Client: The target is ArdA, an antirestriction protein from Eubacteriales, possibly a single domain of it. The site spans helices, a strand and adjoining loops.

Target: MDAESNDYRITEMELPFAEEVDEDTTVDRLNDFYYTYESLPADLKEDYGELMCHFTSLEELHQHRHDIIHYSWCKNMADVAKHLLDNDPAFAELDERLARYFDFEAYGQYLDDNGKFIETEHGIYELP

Starting nanobody: EVQLVESGGGLVQAGGSLRLSCVASGITLDSYDLAWYRQPPGNERDWVATIDDDETDYADSVKGRFTVSRDNAKNTLYLQMNSLEPEDTATYYCWDRTIPIWGQGTLVTVSS

Folding the sequences together gives this model.
Amino acid sequence: MDAESNDYRITEMELPFAEEVDEDTTVDRLNDFYYTYESLPADLKEDYGELMCHFTSLEELHQHRHDIIHYSWCKNMADVAKHLLDNDPAFAELDERLARYFDFEAYGQYLDDNGKFIETEHGIYELP
Amino acid sequence: EVQLVESGGGLVQAGGSLRLSCVASGITLDSYDLAWYRQPPGNERDWVATIDDDETDYADSVKGRFTVSRDNAKNTLYLQMNSLEPEDTATYYCWDRTIPIWGQGTLVTVSS
């Protein structure tokens, strides 16, 4: 692999949409896949492999590309819970003493149980 | 604490221009999928424009009149609105799906 070629460093990581391609794939279809992939937001391209485990096709991922929330600084669901509640007006009205002892880990588990979250090395994604 | 603060709204005559700003605090705005939305009085919030890296896209109703841009050094997203029409009257919000919170917005009123 050429480590200095950012545009082509995927040679060690095959094309991101390799599972969409087989020996019967036409050049036109391959170009369509590549074009769709390149139109994804940069963070979704970076975590393409992890995200595609949760979608049936590149087209489906692309359809939802603006609905995928990325908590890039969150390491776990407690971080997500804290971020969401710190920015919730109703939670902001709580007495600071009570808010200090709030169990964000428990709320994070509630969120995880009631939503679809995936952890990657670049944070946590919330899928629609 | 992470906040998005929109500003630059106000009362303007039809045909006029405004420049809206959105400043993030507590986090650096990423190069991902930054957007402007607007909520006309009594209506749902509508998408206006998106900037992702250097690629921009606009709703048909504003194309050619509005320009979205960003200044990473100032951690700020901008919306330049030209040739304003009364139909552009709305509260304008910035949105970053990697935050993801809504601010209070900034009211734009366009009088005929």

How does the nanobody meet this site?

Consultant: Every structure and binding effect here is computed, not measured. Numbering runs sequentially along each chain, with no antibody scheme.

In the binder's CDR3, R97 forms a salt bridge with target D43, lies against P41 and L44, and hydrogen-bonds to the backbones of I68 and H70. Binder T98 touches target H70, the I99 backbone bonds to target H83, P100 rests on target I69 and Y71, and I101 meets target N87. Binder Y32, D33 and D52 add contacts from CDR1 and CDR2.

Client: Each round changes the parent, the best binder so far. What does R97W do?

Consultant: It is computed to be unfavorable. Tryptophan cannot replace arginine's salt bridge to target D43, a likely cost, though the variant has no reliable pose to inspect.

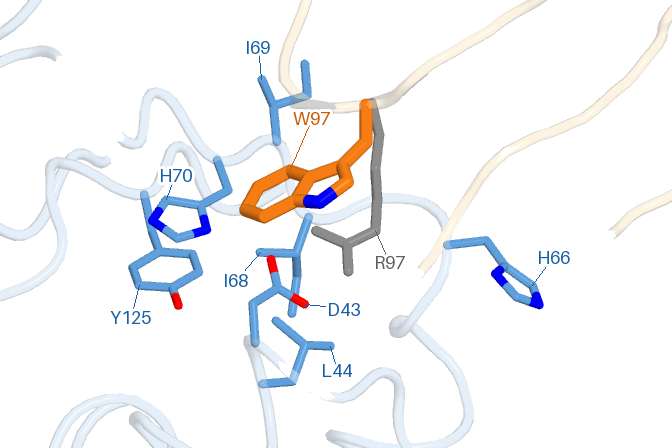
R97W overlaid on the parent's pose, with the old side chain gray, the new one orange, and target residues including D43 and L44 blue. Dashes in these pictures mark polar contacts in a single prediction; the description keeps to bonds found in a majority of the models.

Client: And R97S?

Consultant: Predicted affinity is lower, again with uncertain placement. Serine presumably lacks both the charge for target D43 and the reach for P41 and L44. The starting design remains the parent.

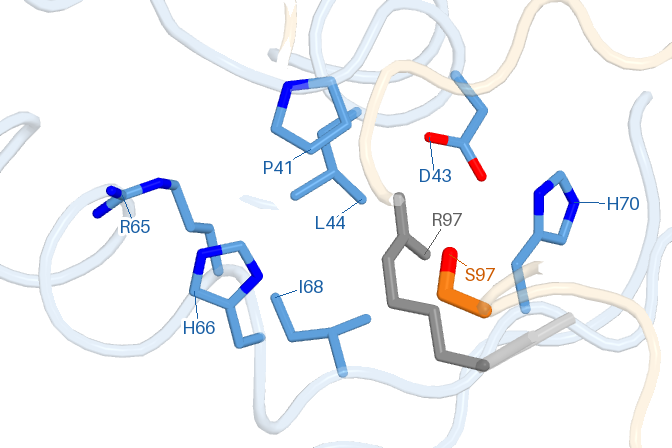
R97S beside target P41, D43 and L44.

Client: What about D52E, in CDR2?

Consultant: Predicted affinity is much higher, and this becomes the parent. Aspartate touches target P41, whereas the longer glutamate has no stable partner. Elsewhere, framework Y37 gains a hydrogen bond to the target's H66 backbone, and binder R97 settles against target I68. Binder Y32, D33 and T98 lose contacts with target A42, H66 and H70, respectively. The benefit may therefore come from a shift in how the nanobody sits.

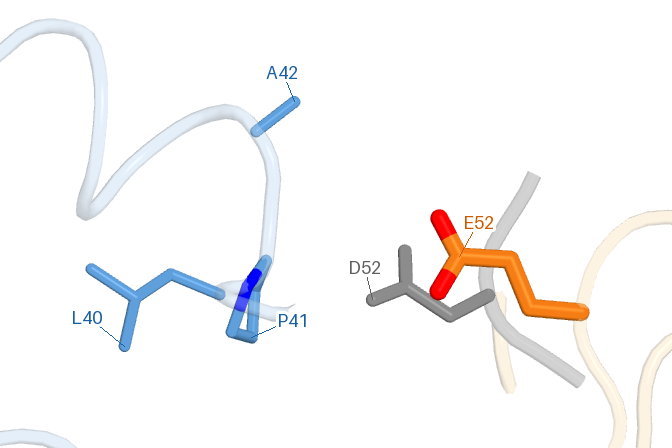
D52E beside target L40, P41 and A42.

Client: How do T28D, E55D and P100V fare together?

Consultant: The predicted effect is negative, so they are dropped. Positions 28 in CDR1 and 55 in CDR2 make no lasting target contact before or after. Valine keeps proline's packing against target I69, Y71 and H83, adding W73 and a backbone hydrogen bond to H83. These contacts do not explain the decline.

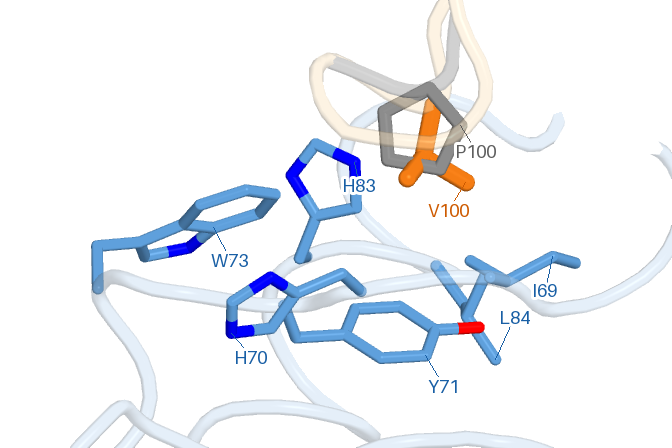
P100V among target I69, Y71, W73 and H83.

Client: What of R97K, T98I and I101Q?

Consultant: That combination is expected to be a much weaker binder, with no dependable pose. Lysine keeps the charge but may not reproduce arginine's hydrogen bonds to the backbones of target R65 and I68. Glutamine makes polar a side chain that lies on target H83, while the original T98 only grazes the target. No single substitution can be blamed.

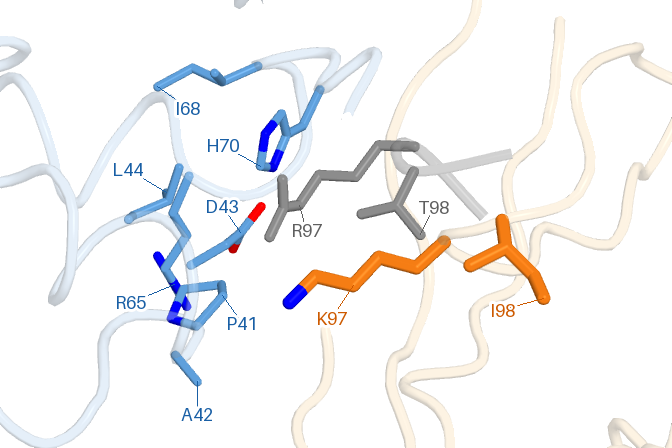
R97K and T98I overlaid on the parent's pose, near target D43, R65, I68 and H70.

Client: And Y32H in CDR1, with E55D?

Consultant: The pair is predicted to be beneficial and is carried forward. Neither position holds a steady target contact in either form. Binder P100 gains a backbone hydrogen bond to target H83, while R97 loses its contacts with target L44 and I68. This exchange offers no clear reason for the improvement.

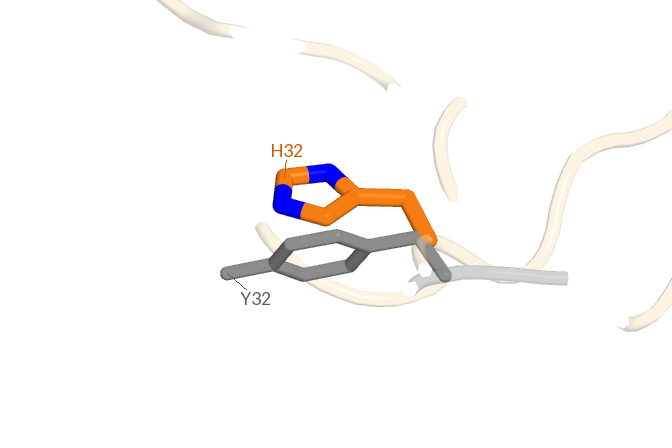
Y32H, with no target residue near enough to draw.

Client: What happens with D57E, R97G and I101L?

Consultant: Predicted affinity is far lower, and the new contacts are unresolved. In the parent, CDR2's D57 pairs with target R65, R97 pairs with target D43, and I101 touches target N87. Glycine rules out one salt bridge, and the longer glutamate could disturb the other.

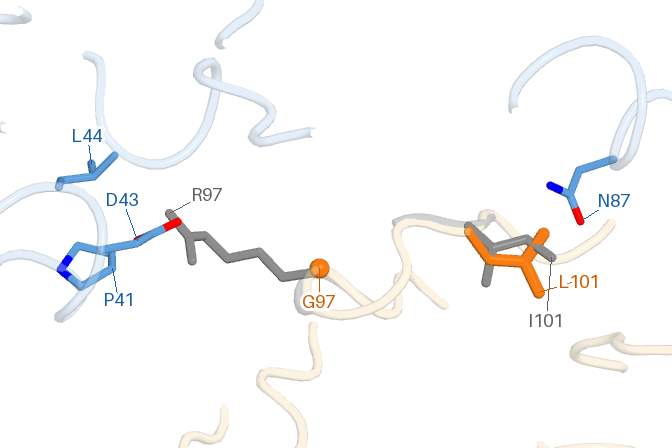
R97G and I101L overlaid on the parent's pose, near target P41, D43 and N87.

Client: How about T28D, D53G and P100V?

Consultant: This set is computed to be favorable and gives the new parent. Positions 28 and 53 have no stable target partner before or after. Valine adds target W73 to proline's contacts, plausibly because its branched side chain suits that aromatic surface. Binder I99 gains a backbone hydrogen bond to target H83, and I101 gains packing there.

T28D and P100V also appear in the unfavorable fourth round, so D53G or the changed parent may matter. None is tested alone.

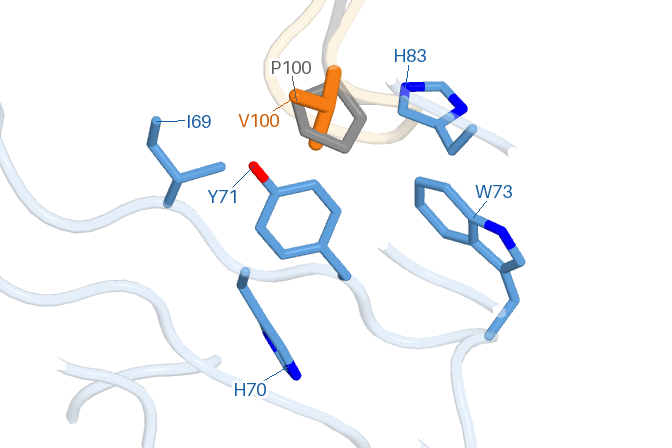
P100V against target I69, Y71, W73 and H83.

Client: What do T50V, R97L and I99L give?

Consultant: They are predicted to be strongly deleterious. L97 loses arginine's contacts with target P41 and D43, and L99 loses the backbone bond to target H83, which binder I101 also leaves. V50 in CDR2 packs against target H66, which threonine only brushes. Binder D57 also bonds to H66 and W102 reaches target N87, but these gains apparently cannot compensate.

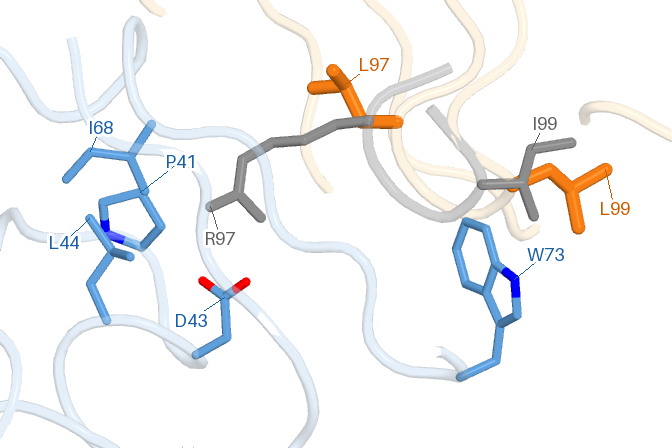
R97L and I99L near target P41, D43 and W73.

Client: And R97L alone?

Consultant: It is expected to be a much weaker binder. Leucine keeps neither the salt bridge to target D43 nor the packing on P41. Binder D57 also loses its salt bridge to target R65, and I101 its contact with target H83. This single substitution suggests that arginine helps hold the wider interface in place.

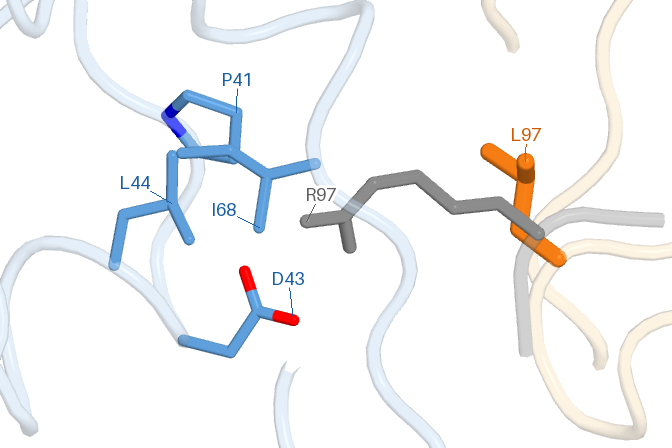
R97L beside target P41, D43, L44 and I68.

Client: What about R97Y with I99F?

Consultant: The predicted effect is strongly negative. Tyrosine hydrogen-bonds to target H66 but gives up P41 and D43. Phenylalanine keeps the backbone bond to target H83 and adds packing there, as binder I101 loses its own. The missing salt bridge probably outweighs the new contacts.

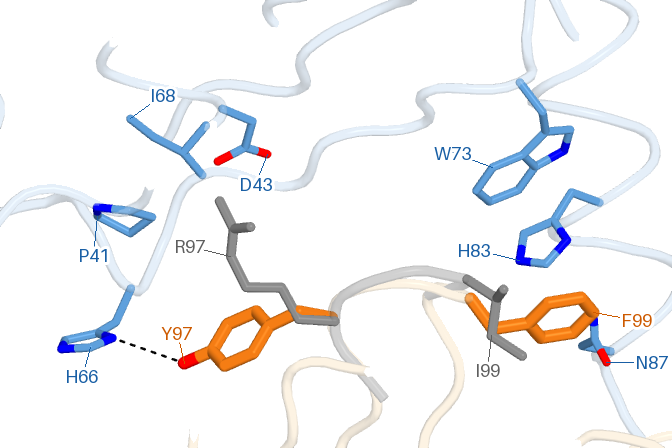
R97Y and I99F near target D43, H66 and H83.

Client: How does R97N with V100I compare?

Consultant: It is computed to be highly unfavorable. Isoleucine preserves all of valine's contacts, whereas the short, neutral asparagine loses arginine's, and binder I101 leaves target H83. That points toward position 97 without isolating it.

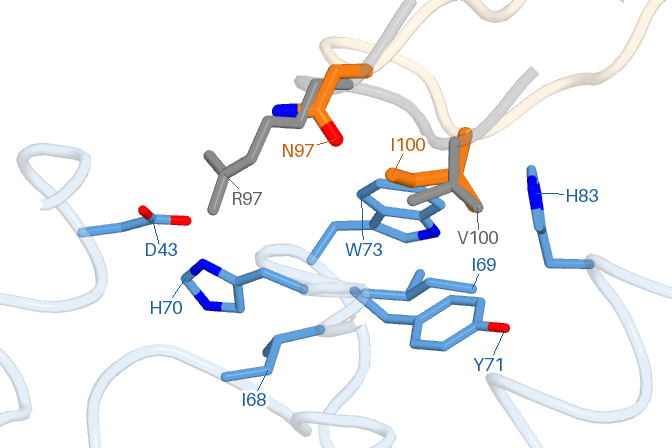
V100I and R97N near target D43, I69, Y71 and W73.

Client: And E52V, I99Y and V100W?

Consultant: Predicted affinity is far lower, and no trustworthy pose emerges. The parent's E52 only skims target P41, while I99 and V100 both bond through their backbones to target H83. Two large aromatics might crowd that region, although the effects cannot be separated.

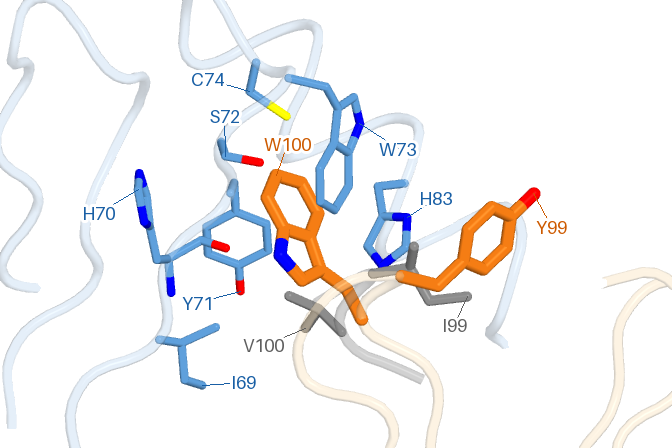
V100W and I99Y overlaid on the parent's pose, near target Y71, W73 and H83.

Client: What about T98K and I99M?

Consultant: They are predicted to be deleterious. Lysine, like threonine, hardly reaches target W73, and methionine retains the backbone bond to target H83. Binder I101 loses its packing on H83, which may contribute, but the substituted positions explain little.

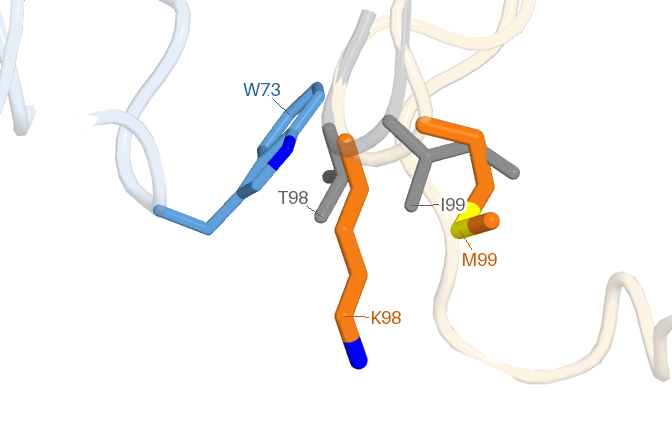
I99M and T98K beside target W73.

Client: What follows from R97M and V100Q?

Consultant: The pair is computed to be very unfavorable, and its placement is uncertain. Methionine offers length without a charge for target D43, and glutamine brings a polar group where valine lies against target I69, Y71 and W73. Either could hurt.

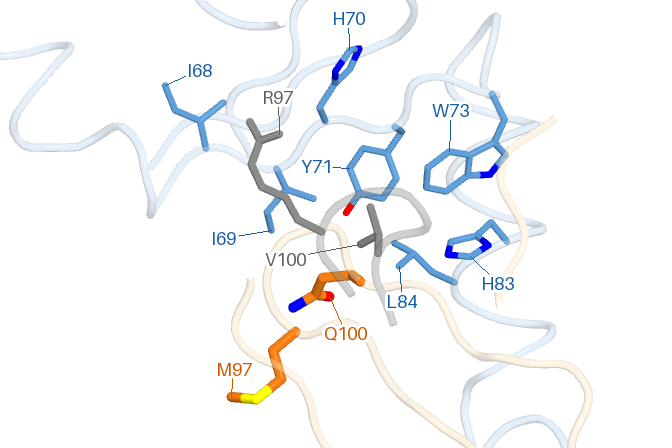
V100Q and R97M overlaid on the parent's pose, near target I68, I69, Y71 and W73.

Client: And R97L, T98D and V100L?

Consultant: This variant is expected to be a far weaker binder, with no settled pose. R97L, which removes the salt bridge to target D43, is very costly even alone. The effects of an acid at the lightly engaged position 98 and a larger side chain at 100 remain unclear.

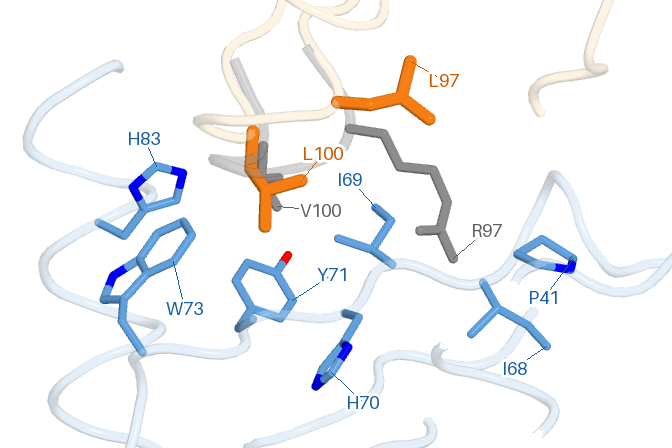
V100L and R97L overlaid on the parent's pose, near target P41, I69, Y71 and W73.

Client: Which design comes out best overall?

Consultant: The parent from round eight, carrying T28D, Y32H, D52E, D53G, E55D and P100V. Its predicted affinity is much higher than the starting design's, and its interface is modelled with confidence.

Final nanobody: EVQLVESGGGLVQAGGSLRLSCVASGIDLDSHDLAWYRQPPGNERDWVATIEGDDTDYADSVKGRFTVSRDNAKNTLYLQMNSLEPEDTATYYCWDRTIVIWGQGTLVTVSS

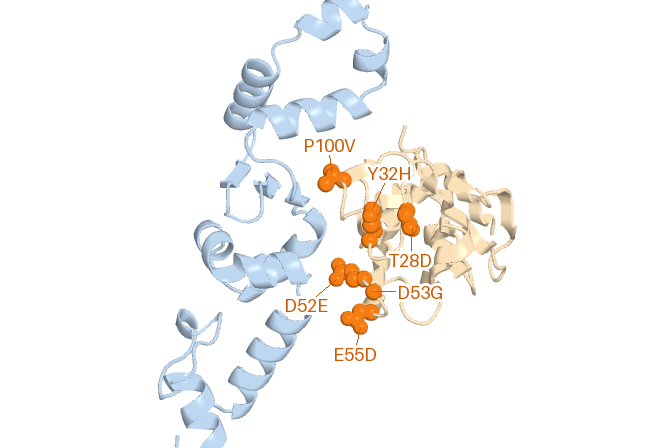
The final complex, with the target pale blue, the binder pale orange, and side chains that differ from the start as orange spheres.

Client: What does this target want from a binder?

Consultant: The predictions favor arginine at binder position 97, pairing with target D43 and resting on P41. They favor a compact nonpolar residue at 100, such as valine, against target I69, Y71, W73 and H83. The backbones of 99 and 100 bond to target H83, while isoleucine at 101 covers H83 and N87. Outside CDR3, binder D57 supplies an acid for target R65, and framework aromatics Y37 and W47 engage target H66. Glutamate is favored over aspartate at 52, apparently indirectly.

Above all, the predictions argue against replacing R97, since every variant without it fares worse. More tentatively, because these changes come only in combinations, they discourage bulky aromatics at 99 and 100, polar side chains at 100 and 101, and charges at 98.